How does a binder grip a surface that is both greasy and acidic? Our site, on a DUF4279 domain-containing protein, is largely helical, with aliphatic and aromatic side chains lying among glutamates. Covering the former is generally favorable, while burying a carboxylate without a partner is costly.

Here is the target: MNQSDNSVFTIYREGYFDFEEISQTLKMVPDKATVATDKAKNTCWKLLSSNKDCHLEEQLEYWIVLLLPKSNELRELKENGWIIELDCLVQSDEGSAVVNLEPKLLQELSKLHVALTIRMWA

And here is our starting binder, a nanobody: QVQLVESGGGLVQAGGSLRLSCVVSGSYFLVLRMGWYRQAPGKQRELVAAIRFTGRTKYVDSVKGRFTISKDNAKKTVYLQMNSLKPEDTADYFCNLVKAIRPPESVWGQGTQVTVSS

Predicted complex (target, then binder):
């Protein structure tokens, strides 16, 4: 299959903030974290995909299983002004790509308090 | 802290049926998927069937229509129903569990032998 999918779990907000607050709340270490600058307006805390070999649906299952135990902490961060996002990229060399989001997956995903952003390159 | 205990293997005649069980002992936490693999003497371990967090299943072509994977979350158990067994299905069958930690981690059972006589 010539479809290449990637997903990044991102917690961010505009402005200068201490991203260590996120690490401490979640008791997790980010793969990448940056503080806002003049050129990049957001302070960001990110976890990168652990398995880009899978299509997006399976990557989302990984995020759900990993993050669902942190659902209350994620809600707390969101209430404190952080934006929580799964930033997804779907690429296909063959002019089309398929993402199948079954009801069970959507139901569980909603519990993470995340925005799902899917960018497609076809 | 997680152990997998397989049972249900044995000797059966071709055309017969067996049901394998895999009970998860310990934490049933962060389970991304479970599955059955098999290994015949002198061969590499191969996937037989897997069941994902959502309940979606996958089978190797040689067992499609004959084998069925299922799970019972209340009993922390995954099953493999094996029908229309063939001598080629003779192997040691291993339960596998994948945890959604970073990086993902596989846990394996000790295996249960299935022998299919002609």
């Amino acid at each position: 299959m010539n479809q290449s999918d990637n997903s990044v779990f991102t917690i961010y907000r505009e402005g200068y903030f201490d991203f260590e607050e996120i690490s401490q709340t979640l008791k997790m270490v980010p793969d990448k974290a940056t503080v806002a600058t003049d050129k990049a307006k957001n302070t960001c805390w990110k976890l990168l995909s652990s398995n880009k070999d899978c299509h997006l649906e399976e990557q989302l299952e990984y995020w759900i299983v990993l993050l669902l135990p942190k659902s209350n902490e994620l809600r707390e961060l969101k209430e404190n002004g952080w934006i929580i996002e799964l930033d997804c990229l779907v690429q296909s060399d063959e002019g089309s790509a398929v993402v199948n989001l079954e009801p069970k997956l959507l139901q569980e995903l909603s519990k993470l308090h995340v925005a799902l952003t899917i960018r497609m390159w076809a | 802290q997680v152990q997998l205990v397989e049972s249900g293997g044995g000797l059966v005649q071709a055309g017969g049926s067996l049901r394998l069980s895999c009970v998860v002992s310990g934490s049933y936490f962060l389970v991304l998927r479970m599955g059955w693999y098999r290994q015949a003497p002198g061969k590499q371990r191969e996937l037989v069937a897997a069941i994902r967090f959502t309940g979606r299943t996958k089978y190797v072509d040689s067992v499609k229509g004959r084998f069925t994977i299922s799970k019972d979350n209340a009993k922390k158990t995954v099953y493999l129903q094996m029908n229309s067994l063939k001598p080629e299905d003779t192997a040691d069958y291993f339960c596998n569990l994948v945890k959604a930690i970073r990086p993902p981690e596989s846990v394996w059972g000790q295996g249960t032998q299935v022998t299919v006589s002609s």

Every structure and effect here comes from computed predictions, with nothing measured. Numbering is sequential along each chain, and replacements are always in the binder. We compare each variant with the baseline, the best design so far.

We begin in CDR3 with I101Y and R102W. The Ile101 backbone hydrogen-bonds to target Tyr62. Arg102 forms a salt bridge with target Asp31, rests against Leu47 and Leu66, and hydrogen-bonds to Tyr62 and the Leu48 backbone. The variant scores far below the baseline. It has no reliable pose, though we can suspect that tryptophan cannot supply arginine's polar network.

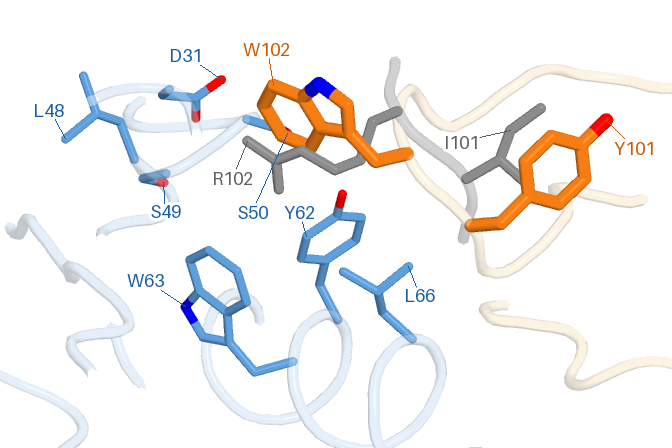
R102W and I101Y are overlaid on the earlier pose near target Asp31 and Tyr62, with old side chains gray, new ones orange and target residues blue. Each close-up shows one of several predicted models, with close polar atoms joined by dashes; the text follows the consensus of the predictions, so the two can differ.

Next, R52N and R102M replace that same arginine and CDR2's Arg52, which pairs with target Glu58 and Glu61. The predicted effect is strongly negative. The binder's placement becomes uncertain, and we cannot divide the blame.

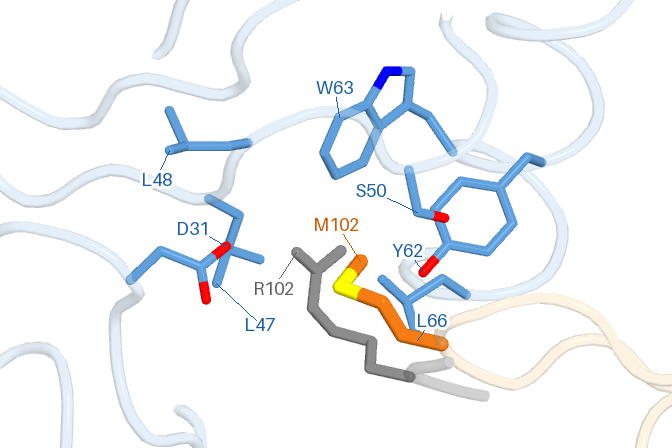
R102M is shown with target Asp31, Leu48 and Tyr62.

Consider T54P and R56P in CDR2. Thr54 hydrogen-bonds to target Glu61 and touches Lys104, while Arg56 pairs with target Glu102. This is predicted to be highly deleterious. Pro54 reaches target Ile64, Leu105 and Glu108, but the hydrogen bond and salt bridge vanish, and neighboring contacts loosen. The prolines may distort the loop.

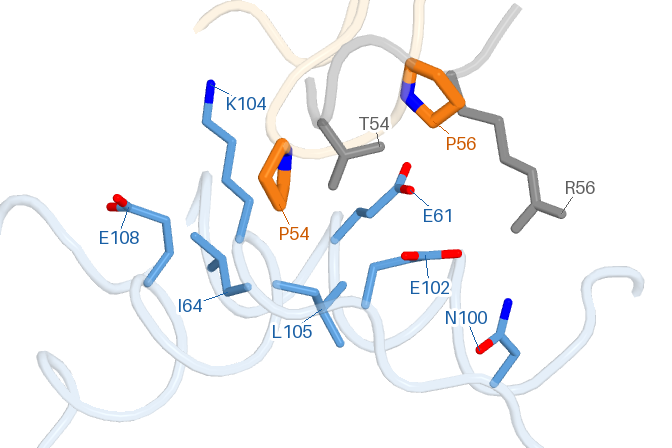
T54P and R56P appear near target Glu61, Glu102 and Lys104.

R56K and R102Y change the partners of target Glu102 and Asp31, respectively. The result falls far below the baseline, with no dependable pose. Since lysine keeps its charge, tyrosine seems the likelier cause.

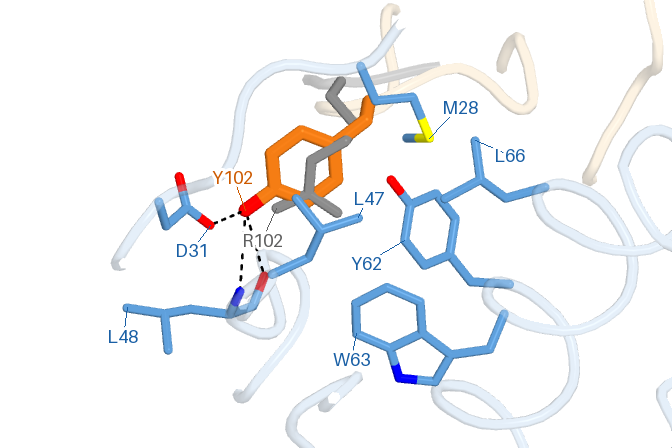
R102Y is drawn with target Met28, Asp31 and Tyr62.

Now R102Y comes with A100W, replacing a CDR3 alanine that sits against target Tyr62 and Val65. The predicted effect is again strongly negative. No convincing arrangement emerges, perhaps partly because an indole needs more room than alanine's methyl leaves.

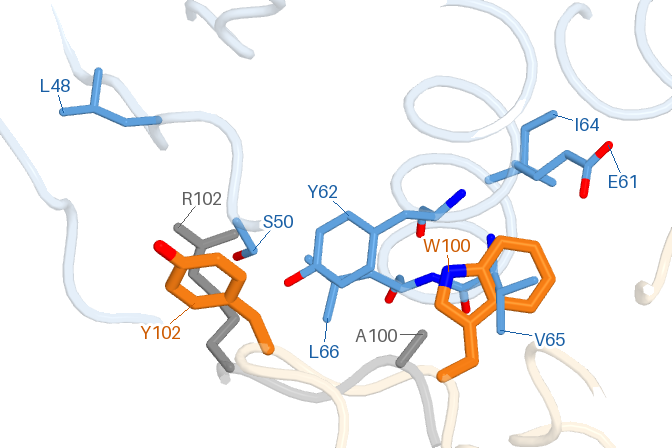
R102Y and A100W are overlaid on the earlier pose near target Tyr62 and Val65.

What about V31F and T54W? Val31, in CDR1, only grazes target Val65, while Thr54 lies against target Glu61 and Lys104. The pair scores far below the baseline. Crowding is plausible, but we have no trustworthy contacts to check.

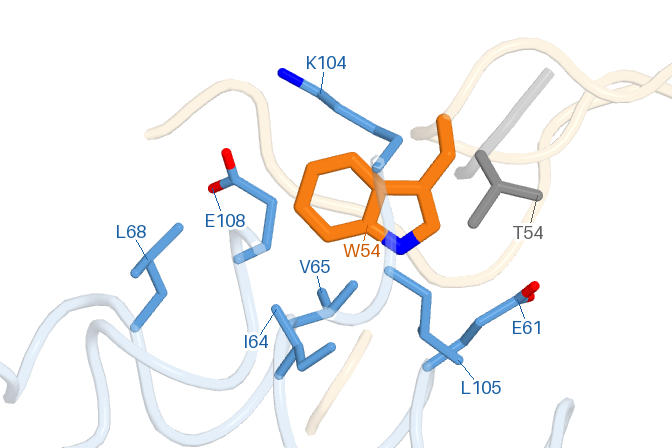
T54W is shown among target Glu61, Ile64 and Lys104.

F29N joins R102Y, changing CDR1's contact with target Pro69 along with the arginine at target Asp31. This is predicted to be deleterious. Asn29 finds no stable partner, and binder Leu30 loses target Leu66. Tyr102 hydrogen-bonds to target Asp31 and the Leu48 backbone, but a neutral hydroxyl probably substitutes poorly for a charge.

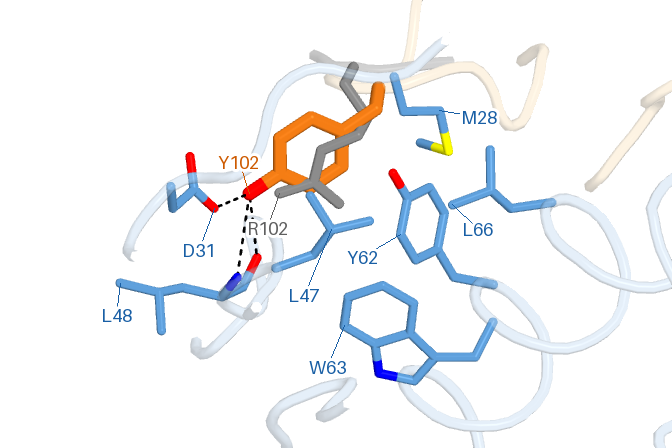
R102Y appears beside target Met28, Asp31 and Leu48.

T54I and R102K alter the threonine at target Glu61 and the arginine spanning target Asp31 and Tyr62. The predicted effect is negative. Ile54 bonds to Glu61 through its backbone. Lys102 keeps the salt bridge and the bond to target Leu48 and adds Ser50, yet loses Tyr62, Leu47 and Leu66. Charge alone may therefore be insufficient here.

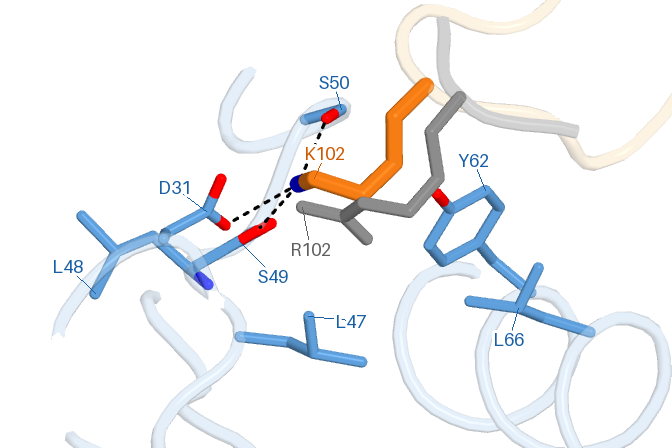
R102K is drawn with target Asp31, Leu48 and Ser50.

With R56N and I101Q, we change the arginine paired with target Glu102 and the isoleucine whose backbone meets target Tyr62. The variant scores below the baseline. Gln101 preserves the backbone bond, but Asn56 hardly reaches Glu102, so the missing salt bridge is a reasonable suspect.

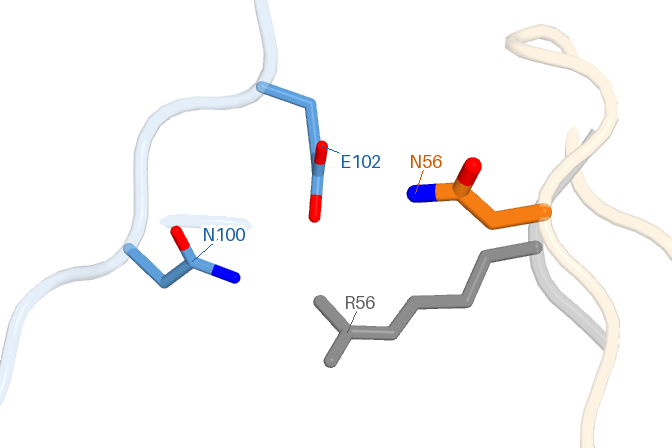
R56N is shown with target Asn100 and Glu102.

I101T and R102M revisit the CDR3 neighbors facing target Tyr62 and Asp31. Together they are predicted to be severely deleterious. The pose is unresolved, possibly because methionine offers length without arginine's charge or hydrogen-bond donors.

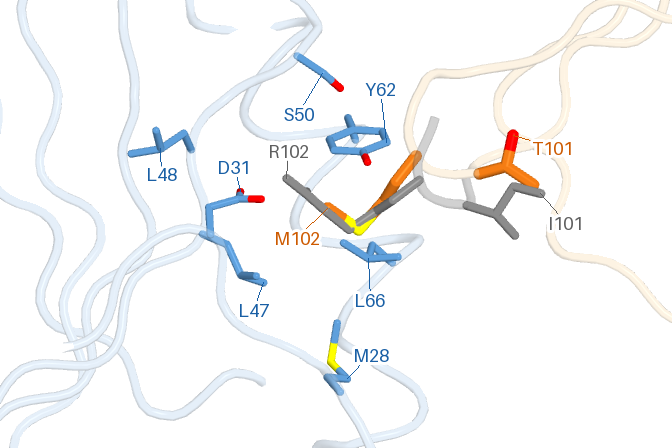
R102M and I101T appear near target Asp31, Tyr62 and Leu66.

Now take R56K with I101T, at the salt bridge to target Glu102 and the backbone bond to target Tyr62. This variant scores above the baseline, and both replacements carry forward. Lys56 and Thr101 keep those same interactions, so the contacts do not explain the gain.

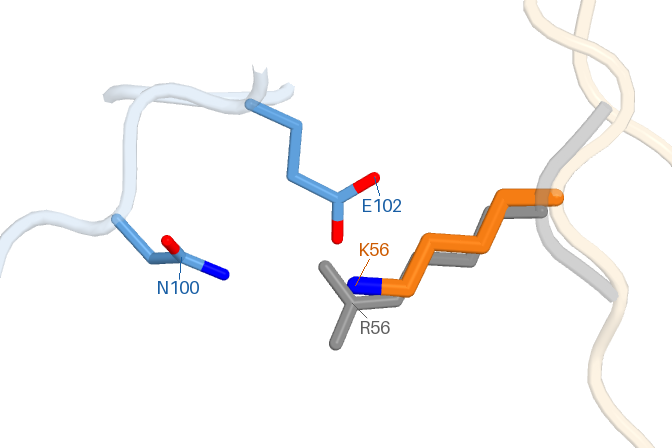
R56K is drawn beside target Asn100 and Glu102.

F29I and A100V replace the ring on target Pro69 and the methyl against target Tyr62 and Val65. The predicted effect is negative. Ile29 makes no lasting contact. Val100 reaches target Leu66 while binder Arg102 loses it, suggesting that extra bulk displaces the arginine.

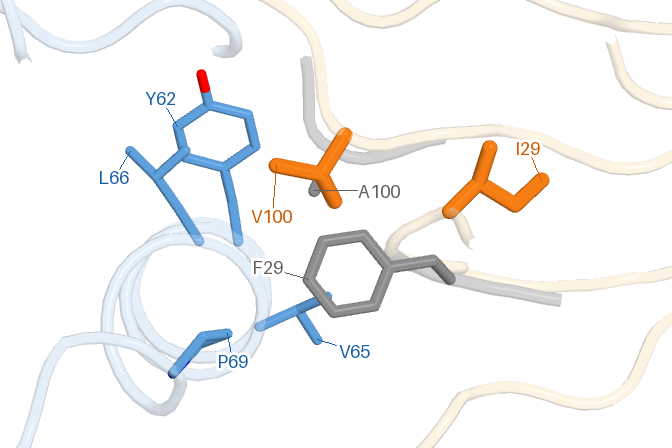
A100V and F29I are shown with target Val65, Leu66 and Pro69.

F29V changes that Pro69 contact again, alongside P104K in CDR3, where proline rests on target Ser50 and Tyr62. The variant lands far below the baseline and cannot be placed reliably. Proline's rigidity may help shape the loop, though its role is not isolated.

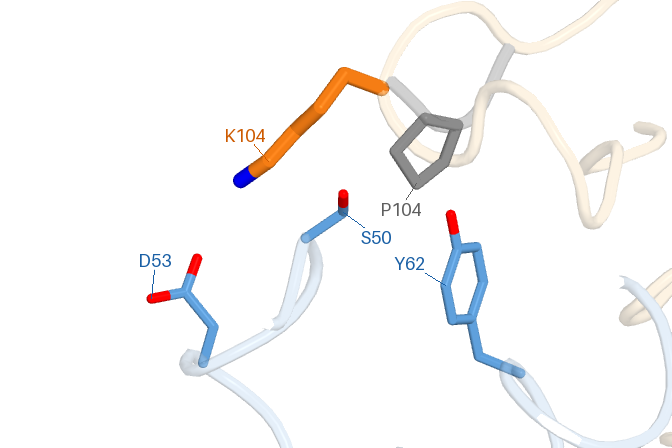
P104K is overlaid on the earlier pose near target Ser50, Asp53 and Tyr62.

Back in CDR2, we have R52L and F53Y. Arg52 bridges target Glu58 and Glu61, and Phe53 lies against target Glu61, Ile64, Val65 and Glu108. The pair is predicted to be beneficial and joins the baseline. Leu52 rests against both of arginine's former partners. Tyr53 hydrogen-bonds to Glu108 and, through its backbone, to Glu61, as does the backbone of binder Thr54. Meanwhile, binder Arg33 and Lys58 form salt bridges with target Glu58. These gains plausibly outweigh the lost charge, but neither replacement can claim sole credit.

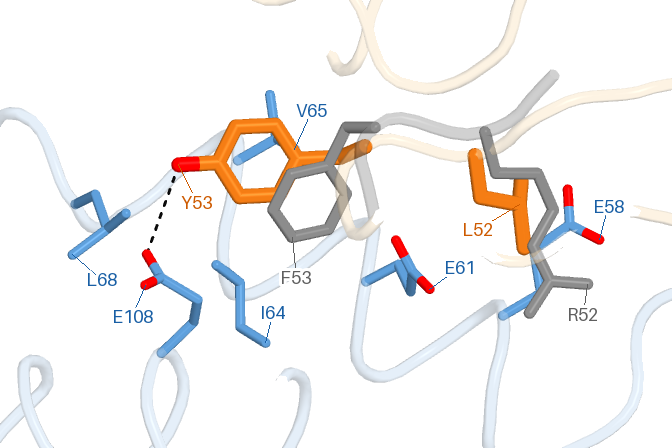
F53Y and R52L appear with target Glu58, Glu61 and Glu108.

In CDR1 come F29D and L32Y. Phe29 touches target Pro69, and Leu32 touches target Glu61 and Tyr62. The predicted effect is positive, so both are kept. Asp29 has no consistent partner, but Tyr32 adds target Val65, and binder Arg33 settles against target Glu58. Broader coverage of the helix probably matters more than the Pro69 contact.

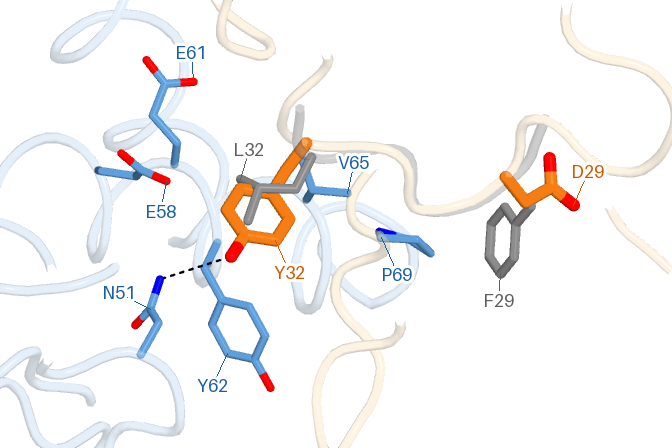
L32Y and F29D are drawn with target Glu61, Tyr62, Val65 and Pro69.

Y32P and R102H replace that tyrosine across the helix and the arginine paired with target Asp31. The variant scores below the baseline. Pro32 loses target Glu61, while His102 hydrogen-bonds to target Asp31 and Tyr62 without a salt bridge. Binder Leu30 and Ala100 also shed contacts, suggesting a looser fit overall.

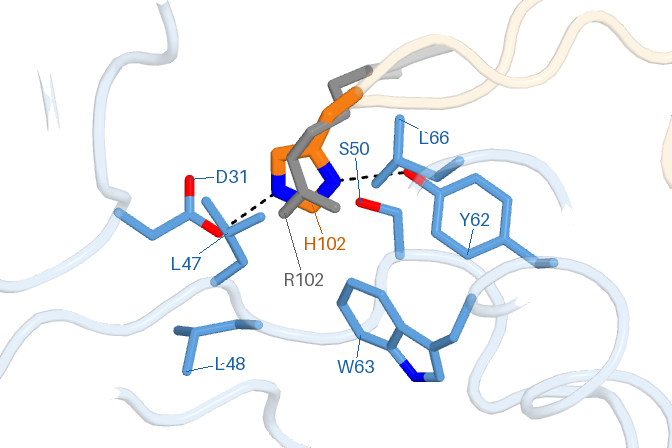
R102H is shown near target Asp31, Leu47 and Tyr62.

Y32H and K58F change the ring covering target Glu61, Tyr62 and Val65, and the lysine paired with target Glu58. This is predicted to be deleterious. His32 gains Glu58 and a bond to the Tyr62 backbone but gives up Val65, and Phe58 merely brushes Glu58. Either the lost packing or the lost salt bridge could be responsible.

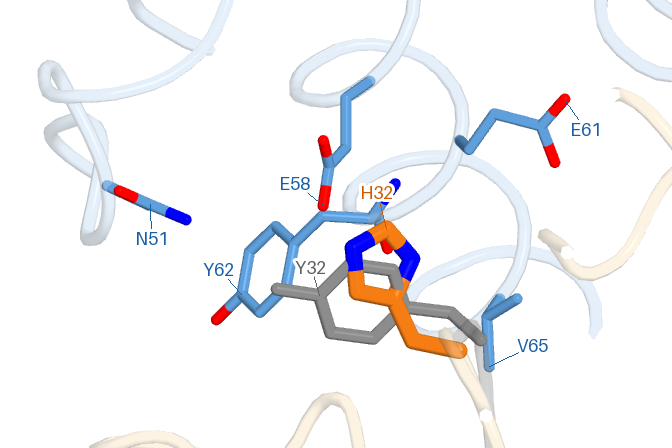
Y32H appears among target Glu58, Tyr62 and Val65.

Y53S and R102L exchange the ring against target Ile64, Val65 and Glu108, and the arginine at target Asp31. The predicted effect is negative. Ser53 hydrogen-bonds to target Glu61 but lacks the ring's packing, and Leu102 retains only target Leu66. Both losses likely contribute.

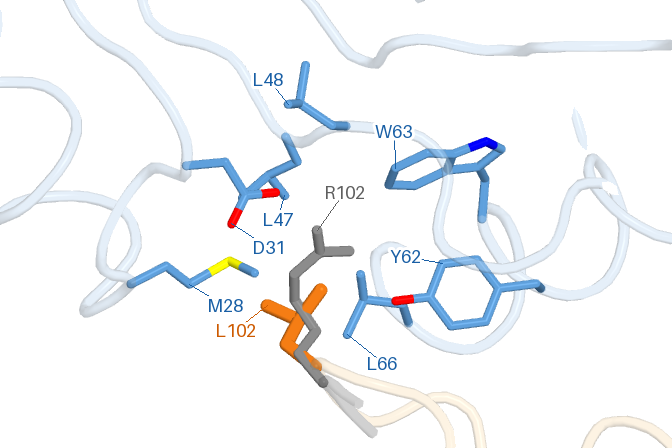
R102L is drawn with target Asp31, Tyr62 and Leu66.

The best design thus carries F29D, L32Y, R52L, F53Y, R56K and I101T. It scores far above the start, and its interface is predicted with confidence.

Its sequence is: QVQLVESGGGLVQAGGSLRLSCVVSGSYDLVYRMGWYRQAPGKQRELVAAILYTGKTKYVDSVKGRFTISKDNAKKTVYLQMNSLKPEDTADYFCNLVKATRPPESVWGQGTQVTVSS

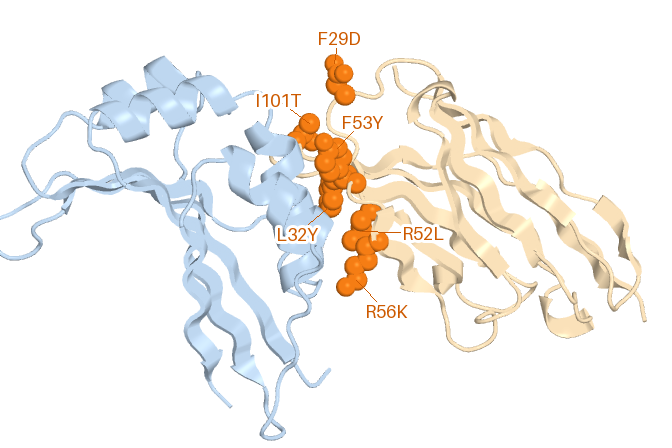
The final complex shows the target in pale blue, the binder in pale orange and the changed side chains as orange spheres.

So what does this target want? The predictions favor arginine at binder position 102, combining charge for target Asp31, hydrogen bonds to Leu48 and Tyr62, and packing against Leu47 and Leu66. Every variant replacing it scores lower, although each carries another change. They also favor tyrosines at binder positions 32 and 53, covering the helix around target Val65, with leucine at 52 and compact Thr54 beside target Glu61. Binder Arg33 and Lys58 supply positive charge for target Glu58. In CDR3, they favor small Ala100 and rigid Pro104, with Thr101 contributing through its backbone, while CDR1's ring at 29 appears dispensable.

With the caution that replacements come in pairs, the predictions argue against bulk at binder positions 54 and 100, prolines at 32, 54 or 56, and removing a positive charge when nothing else takes over its acidic partner.